The target is a bacterial protein containing a phosphotyrosine protein phosphatase I domain, and the sequence shown may be that domain alone. Its binding site is made of helices and loops, with a short stretch of strand. The binder is a nanobody, numbered sequentially rather than by an antibody scheme. All structures and binding effects here are computed, and no binder was made or tested.

Target sequence: MKRKFLFVCSQNKWRSPTAEQIFSERTDIDVSSAGTNNDAENPLDTEQVEWADVIVAMERQHRTKIQQRFKTAINGKKIVVLGIPDNYRFMDSDLIRLLKEKMRRHFPN

Starting nanobody: QVQLVETGGGLVQAGGSLRLSCATSGFPFSYAGFGWYRQAPGKERELVASITSDGTTNYADSVKGRFTISRDNAKNTISLEMNSLKPDDTAVYYCNIARPRGGPPENWGQGTQVTVSS

A model of the two together, with the target as the first chain:
Amino acid sequence: MKRKFLFVCSQNKWRSPTAEQIFSERTDIDVSSAGTNNDAENPLDTEQVEWADVIVAMERQHRTKIQQRFKTAINGKKIVVLGIPDNYRFMDSDLIRLLKEKMRRHFPN
Amino acid sequence: QVQLVETGGGLVQAGGSLRLSCATSGFPFSYAGFGWYRQAPGKERELVASITSDGTTNYADSVKGRFTISRDNAKNTISLEMNSLKPDDTAVYYCNIARPRGGPPENWGQGTQVTVSS
């Protein structure tokens, strides 16, 4: 029913959890977040990739790791790269502004 | 930058009350959930109370019925009202932004000392 967005960075400590937190306010999508590293707070796995309709990577390196590790589960899904560097802490106001700006064209409304 | 500053601690006799306050800045308060945590000497930091962005609260069993967490969206503050205090409540108390999945926060402030004498 709702489009499912999965936000991905390396550790799932700062960038992707901020995205999950702020976009959870929306009623038109479902959101989650994960990290590409095995020691991440919520490590990315096949079930999460299959769950997502859109995967949103913070950097190109994350997209590359996702494509390499989950080729079958991706099954042609869209992977968006925002180009947000690892310069921000959780809930940083500048990060939030940047996330909102870069995601505007990707949301259904 | 994200800041959370704890105040309101002190020395109180068992059975007494204290109200802790957490002043926040540098992020949009209304998006966030929060928790109050405590760390006694020689122990790990533990969550004692949490409140979601929409106001839903949760409490550790050890403080249920005695502690009340609240938020003031107009002042960007979180409070912890502590009643019927026990010596076992002695700890440094911290507030922090709750993570979406309940994992441990990072980047702790100075905290505020609560000491409950018998």

Initially, the binder's CDR1 lies against target Q21, I22, E25, M91, S93, I96 and K100. Its CDR3 reaches target N12, K13, P17, E20 and F90, among others. Substitutions always refer to the binder, and each variant is built on and compared with the baseline, the best design so far.

What does P28G+T56S+R101H do to the starting design?

Result: The variant is predicted to bind better and becomes the baseline. In CDR1, P28 rested on target I96, whereas G28 forms a backbone-to-backbone hydrogen bond with target M91. Glycine has the backbone NH that proline lacks, which may allow this. Binder Y31 takes up the packing on I96, and binder G26 loses its hydrogen bond to target S93.

In CDR3, R101 made a salt bridge with target E20 and hydrogen bonds to target S32 and S33. The shorter H101 gives these up, but hydrogen-bonds to and packs on E20 and still touches target N42. Position 56 in CDR2 has no lasting contact either way. No single substitution can be credited.

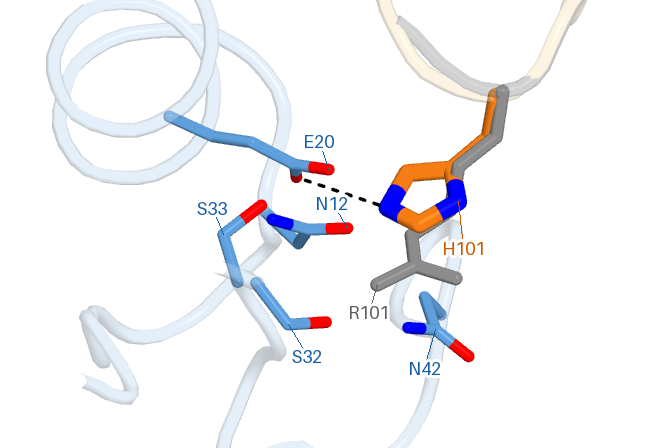
R101H near target E20, S32, S33 and N42, with the old side chain in gray, the new one in orange and target residues in blue. Only one of the repeated predictions is pictured each time, with dashes for its possible hydrogen bonds; only those that persist from model to model count as bonds in the text.

How does G28N+S30K+Y31N, all in CDR1, compare?

Result: The calculation disfavors it, and the baseline stays. G28 bonded to the target M91 backbone, S30 grazed target E25, and Y31 packed on target I22, E25 and I96 while hydrogen-bonding to Q21 and K100. The variant has no reliable placement, so its contacts are unknown. Trading a broad ring for a small polar amide is one plausible cost.

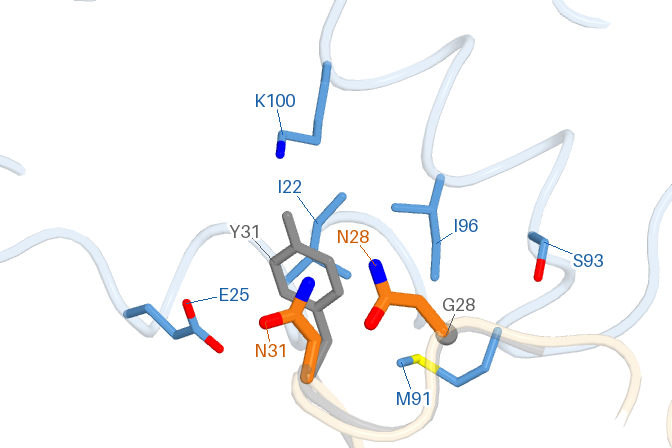
Y31N and G28N, overlaid on the earlier design's pose, with target I22, E25, M91, I96 and K100.

What is the effect of F34M in CDR1?

Result: By the model, this variant is more likely to bind, and it becomes the baseline. Neither side chain holds a contact with the target, although binder S53 gains a hydrogen bond to target E25. The flexible methionine may let nearby loops settle differently, but direct contacts do not explain the gain.

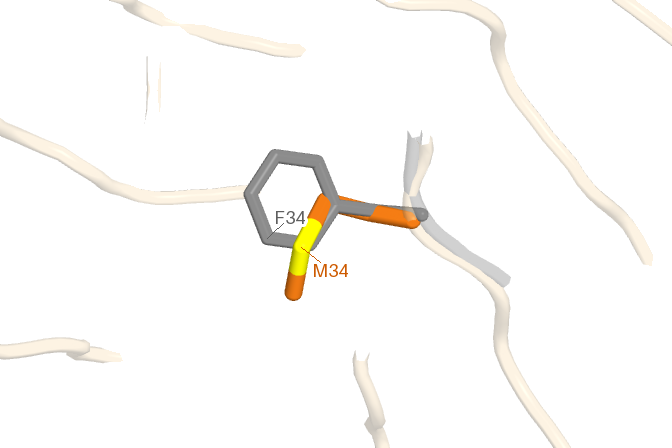
F34M, with no target residue close enough to be drawn.

What happens with G103L in CDR3?

Result: Much worse binding is predicted, so G103 stays. Glycine only brushed target E41, and leucine now packs against it. Binder I97 and R99 also gain packing on target M91 and F90. However, R99 loses its salt bridge to E41 and its hydrogen bond to the target N12 backbone, and the binder's S53 lets go of target E25. The added nonpolar bulk seems to displace more valuable polar interactions.

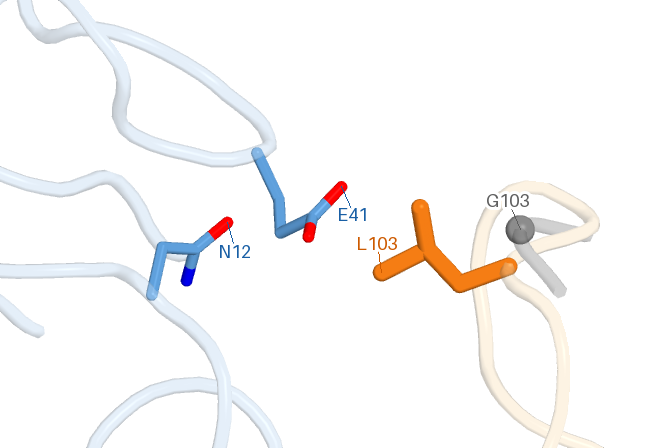
G103L beside target N12 and E41.

How does the design respond to Y31E+G103I?

Result: The pair is strongly disfavored by the calculation and is not kept. Y31 lay on target I22, I96 and K100, and G103 was just within reach of target E41. No dependable pose emerges. Glutamate could in principle pair with K100, but it suits the isoleucines poorly, and position 103 again receives bulk. Either could be responsible.

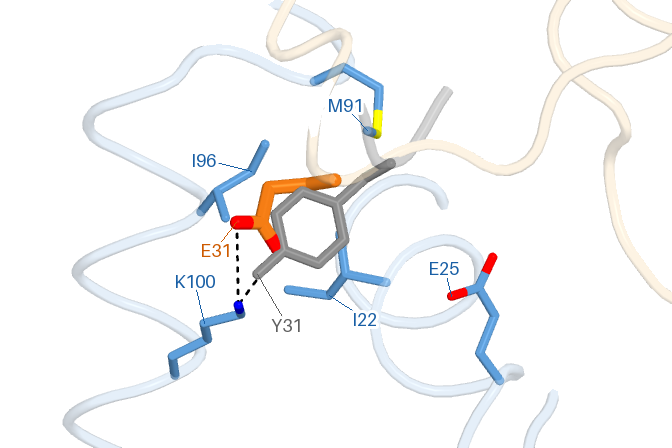
Y31E among target I22, E25, M91, I96 and K100.

What follows from H101R, which restores the starting residue?

Result: The model makes this variant far less likely to bind, and H101 remains. Histidine packed on and hydrogen-bonded to target E20, while the arginine variant cannot be placed with confidence. Arginine did pair with E20 in the starting design, so its charge is not inherently unsuitable. The compact ring may simply fit the present binder better.

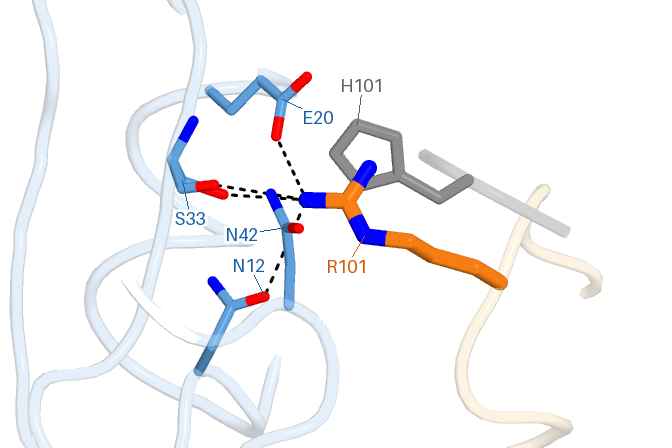
H101R with target N12, E20, S33 and N42.

What does F27I+G33Q+E106R do?

Result: It is predicted to bind much worse, leaving the baseline unchanged. In CDR1, F27 packed on target M91 and G33 skimmed target Q21. In CDR3, E106 formed a salt bridge with target K13 and a hydrogen bond to target W14. The new pose is uncertain. Reversing the charge next to a lysine is a likely liability, though it is not tested alone.

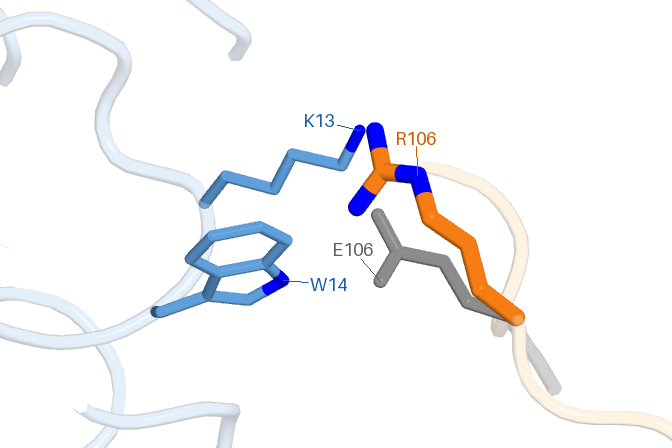
E106R, overlaid on the earlier design's pose, with target K13 and W14.

How does G103P fare?

Result: The calculation disfavors it by a wide margin, and it is dropped. The faint contact of G103 with target E41 gives way to a complex with no trustworthy pose. With leucine, proline and isoleucine all in poorer variants, the loop probably needs glycine's small size or backbone freedom here.

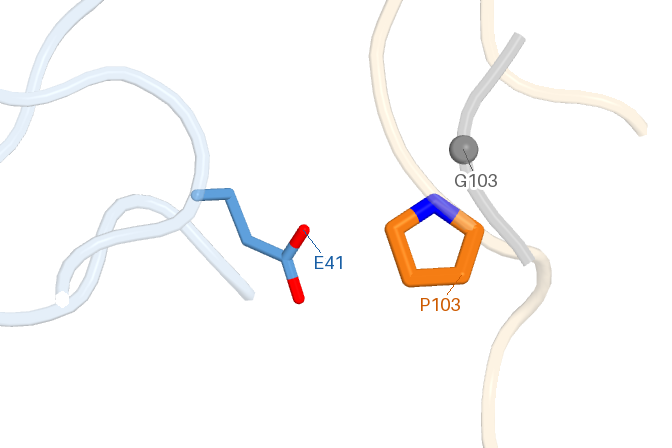
G103P next to target E41.

What comes of A98I+H101Y in CDR3?

Result: Binding is far less likely, by the model, so neither substitution is kept. A98 lightly touched target F90, and H101 bonded to target E20. Both replacements are larger and could crowd the loop, but without a reliable pose that remains a guess.

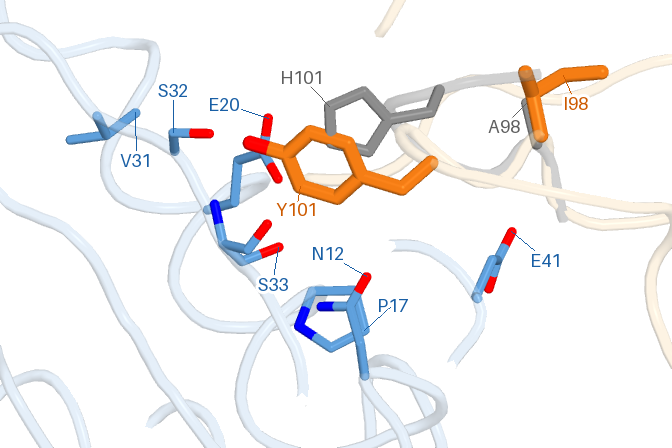
H101Y and A98I, overlaid on the earlier design's pose, with target P17, E20, S32, S33 and E41.

What is the outcome of G33K+D54E?

Result: This variant is predicted to bind much better and becomes the baseline. In CDR1, G33 hardly met target Q21, whereas K33 hydrogen-bonds to it through its backbone. In CDR2, D54 had no stable contact, and the longer E54 packs on target E25 despite their like charges. Binder A98 gains a backbone hydrogen bond to Q21, and binder I97 regains packing on target M91.

Meanwhile, binder Y31 loses its hydrogen bonds to target Q21 and K100, and binder S53 loses its bond to E25. The gain may come from the loops reseating around Q21, but the two substitutions cannot be separated.

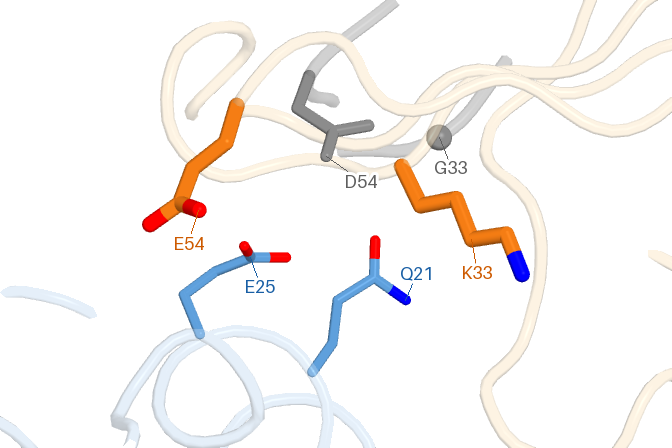
D54E and G33K with target Q21 and E25.

What does R99W do in CDR3?

Result: It is heavily disfavored by the calculation, and R99 stays. Arginine hydrogen-bonded to the backbone of target N12 and K13, and both packed on and formed a salt bridge with target E41. Tryptophan yields no credible pose, plausibly because it lacks the charge and the array of hydrogen-bond donors.

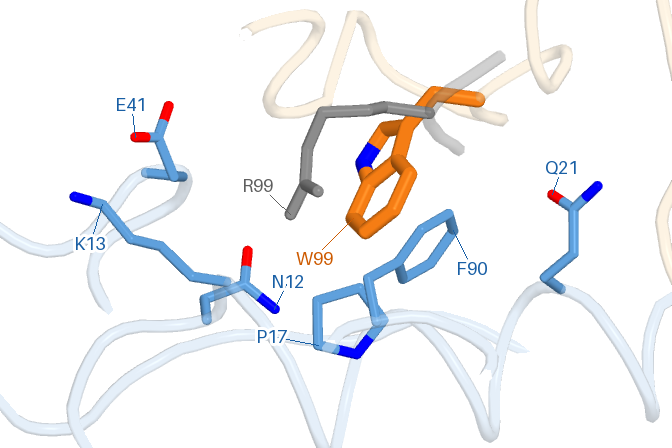
R99W among target N12, K13, Q21, E41 and F90.

How does S30G+K33A+H101R compare?

Result: The prediction is for far worse binding, and the baseline holds. S30 had no persistent contact, the K33 backbone bonded to target Q21, and H101 bonded to target E20. The variant's placement is unresolved. H101R was already costly alone in an earlier baseline, so this does not show whether the lysine side chain matters.

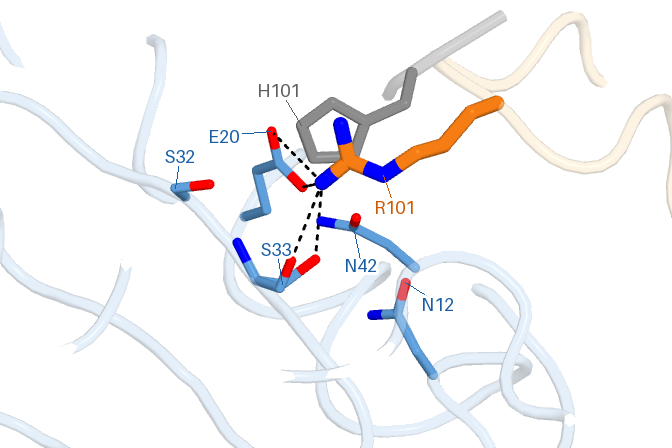
H101R near target N12, E20, S32, S33 and N42.

What is the effect of P100I in CDR3?

Result: By the model, the variant is much less likely to bind, so P100 is retained. Proline nestled against target P17, E20 and F90. Isoleucine instead packs on target Q21 and S24, with a backbone hydrogen bond to Q21. Binder K33 loses its bond to Q21, and binder R99 loses its bonds to the target N12 and K13 backbone. New contacts from binder S53 to target E25 and from R99 to F90 do not compensate. Proline's rigid ring appears to keep the loop in register.

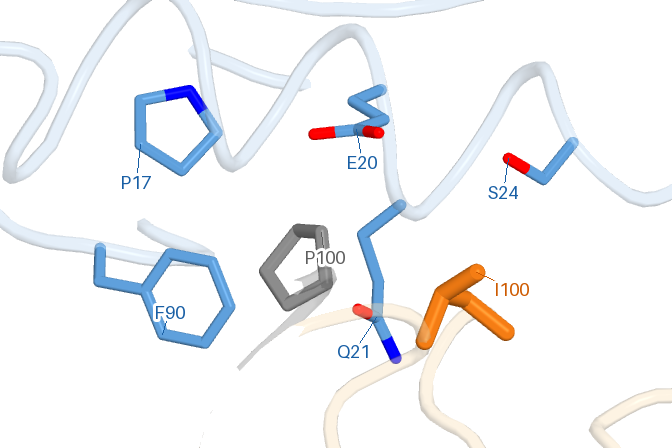
P100I with target P17, E20, Q21, S24 and F90.

What happens with A32G in CDR1?

Result: The calculation strongly disfavors the change, and A32 stays. Alanine had only glancing contact with target Q21 and M91, yet the glycine variant finds no confident placement. Those contacts do not account for so large an effect, and the methyl group may instead steady the loop.

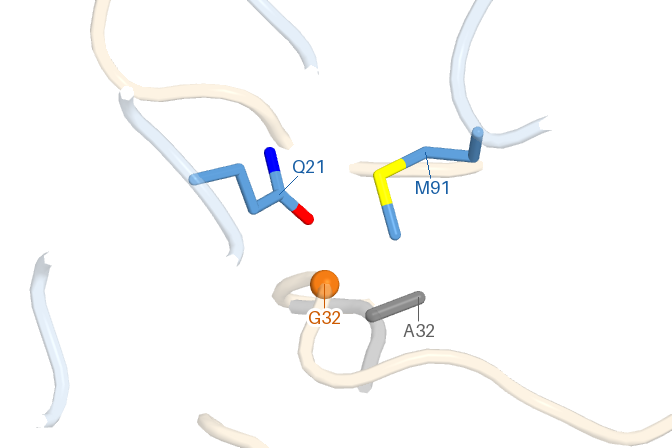
A32G, overlaid on the earlier design's pose, with target Q21 and M91.

What does F27A+A32T+R99W produce?

Result: This combination is predicted to bind far worse and is set aside. F27 leaned on target M91, A32 sat near target Q21 and M91, and R99 engaged target N12, K13 and E41. No reliable pose remains. R99W alone had a similar outcome, so little can be concluded about the other two substitutions.

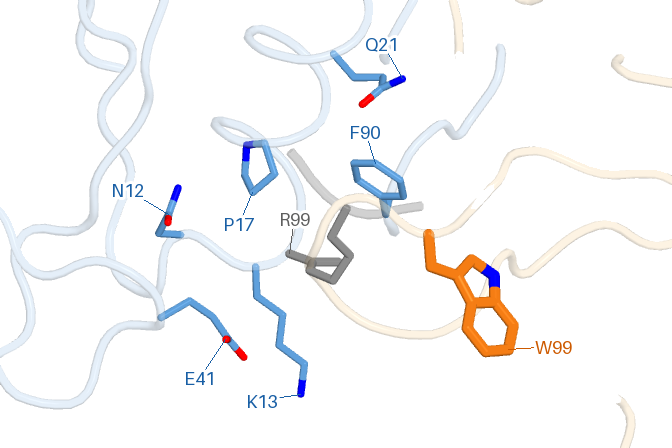
R99W shown with target N12, K13, P17, E41 and F90.

How does Y31F fare in CDR1?

Result: It is predicted to bind about as well, and the baseline keeps Y31. Both rings pack on target I96 and K100. Tyrosine no longer hydrogen-bonds to K100 in this baseline, which may explain why its hydroxyl is dispensable.

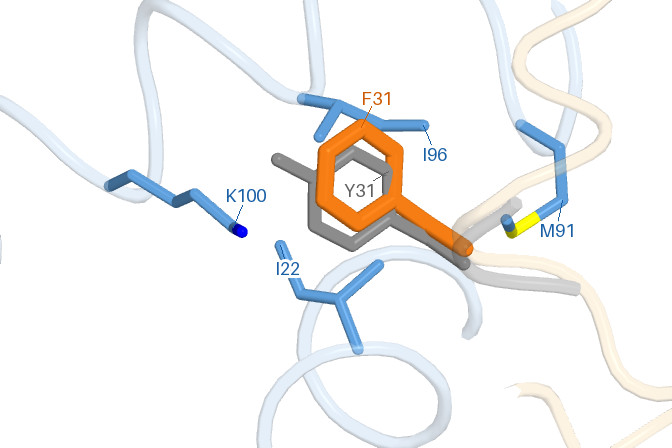
Y31F against target I22, M91, I96 and K100.

What follows from I97E+P100A in CDR3?

Result: The model rates binding as far less likely, and the pair is not adopted. I97 packed on target F90 and M91, and P100 on target P17, E20 and F90. The variant has no well-defined pose. Putting a charge on a nonpolar patch and removing the loop's rigid ring could each contribute.

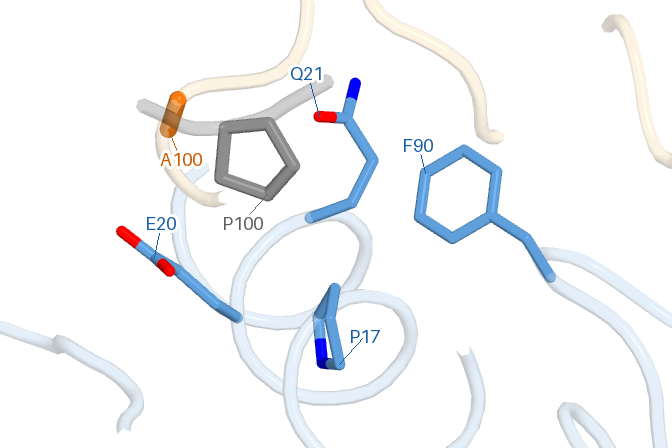
P100A with target P17, E20, Q21 and F90.

What does R99S do?

Result: Serine is sharply disfavored by the calculation, so arginine remains. The bonds from R99 to target N12, K13 and E41 give way to an uncertain pose. Since both a small polar residue and a large aromatic one do poorly, arginine's combination of reach, charge and hydrogen-bond donors probably matters.

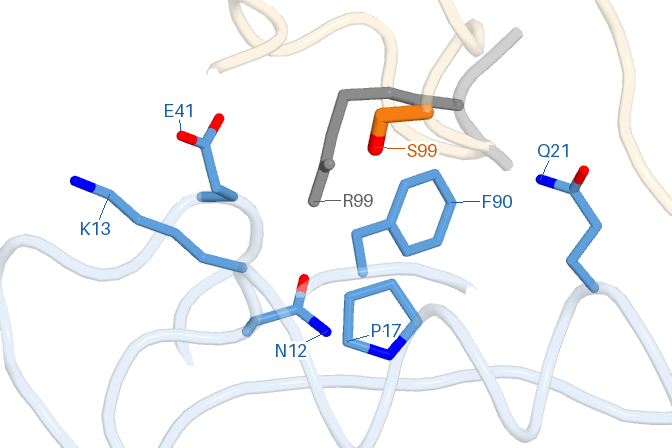
R99S near target N12, K13, Q21, E41 and F90.

The best design overall carries P28G+G33K+F34M+D54E+T56S+R101H. It is predicted to bind far better than the starting nanobody, with a confidently modelled interface.

Final sequence: QVQLVETGGGLVQAGGSLRLSCATSGFGFSYAKMGWYRQAPGKERELVASITSEGSTNYADSVKGRFTISRDNAKNTISLEMNSLKPDDTAVYYCNIARPHGGPPENWGQGTQVTVSS

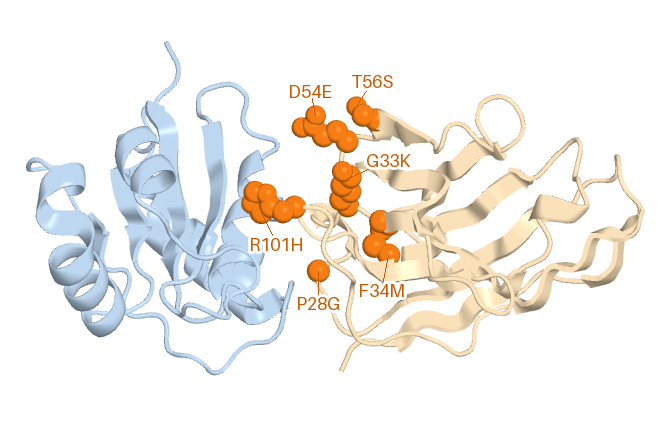
The whole final complex, with the target in pale blue, the binder in pale orange and side chains that differ from the start as orange spheres.

For this target, the predictions favor a CDR3 with arginine at 99 to reach target E41 and the N12 and K13 backbone, proline at 100 against target P17, E20 and F90, histidine at 101 beside E20, and glycine at 103. The acidic binder E106 complements target K13, and the nonpolar binder I97 and F27 cover the patch at target F90 and M91, although these three were changed only in combinations.

In CDR1, the predictions favor an aromatic ring at 31 on target I96 and K100, alanine over glycine at 32, and methionine over phenylalanine at 34. Backbone hydrogen bonds run from binder G28 to target M91 and S93, and from binder K33 and A98 to target Q21. G28 arrived with other substitutions, and K33 is supported only together with binder E54. The calculations argue against replacing binder R99 or P100, adding bulk or rigidity at 103, or returning arginine to 101, and more tentatively against putting a charge on the nonpolar patches or a positive residue opposite target K13.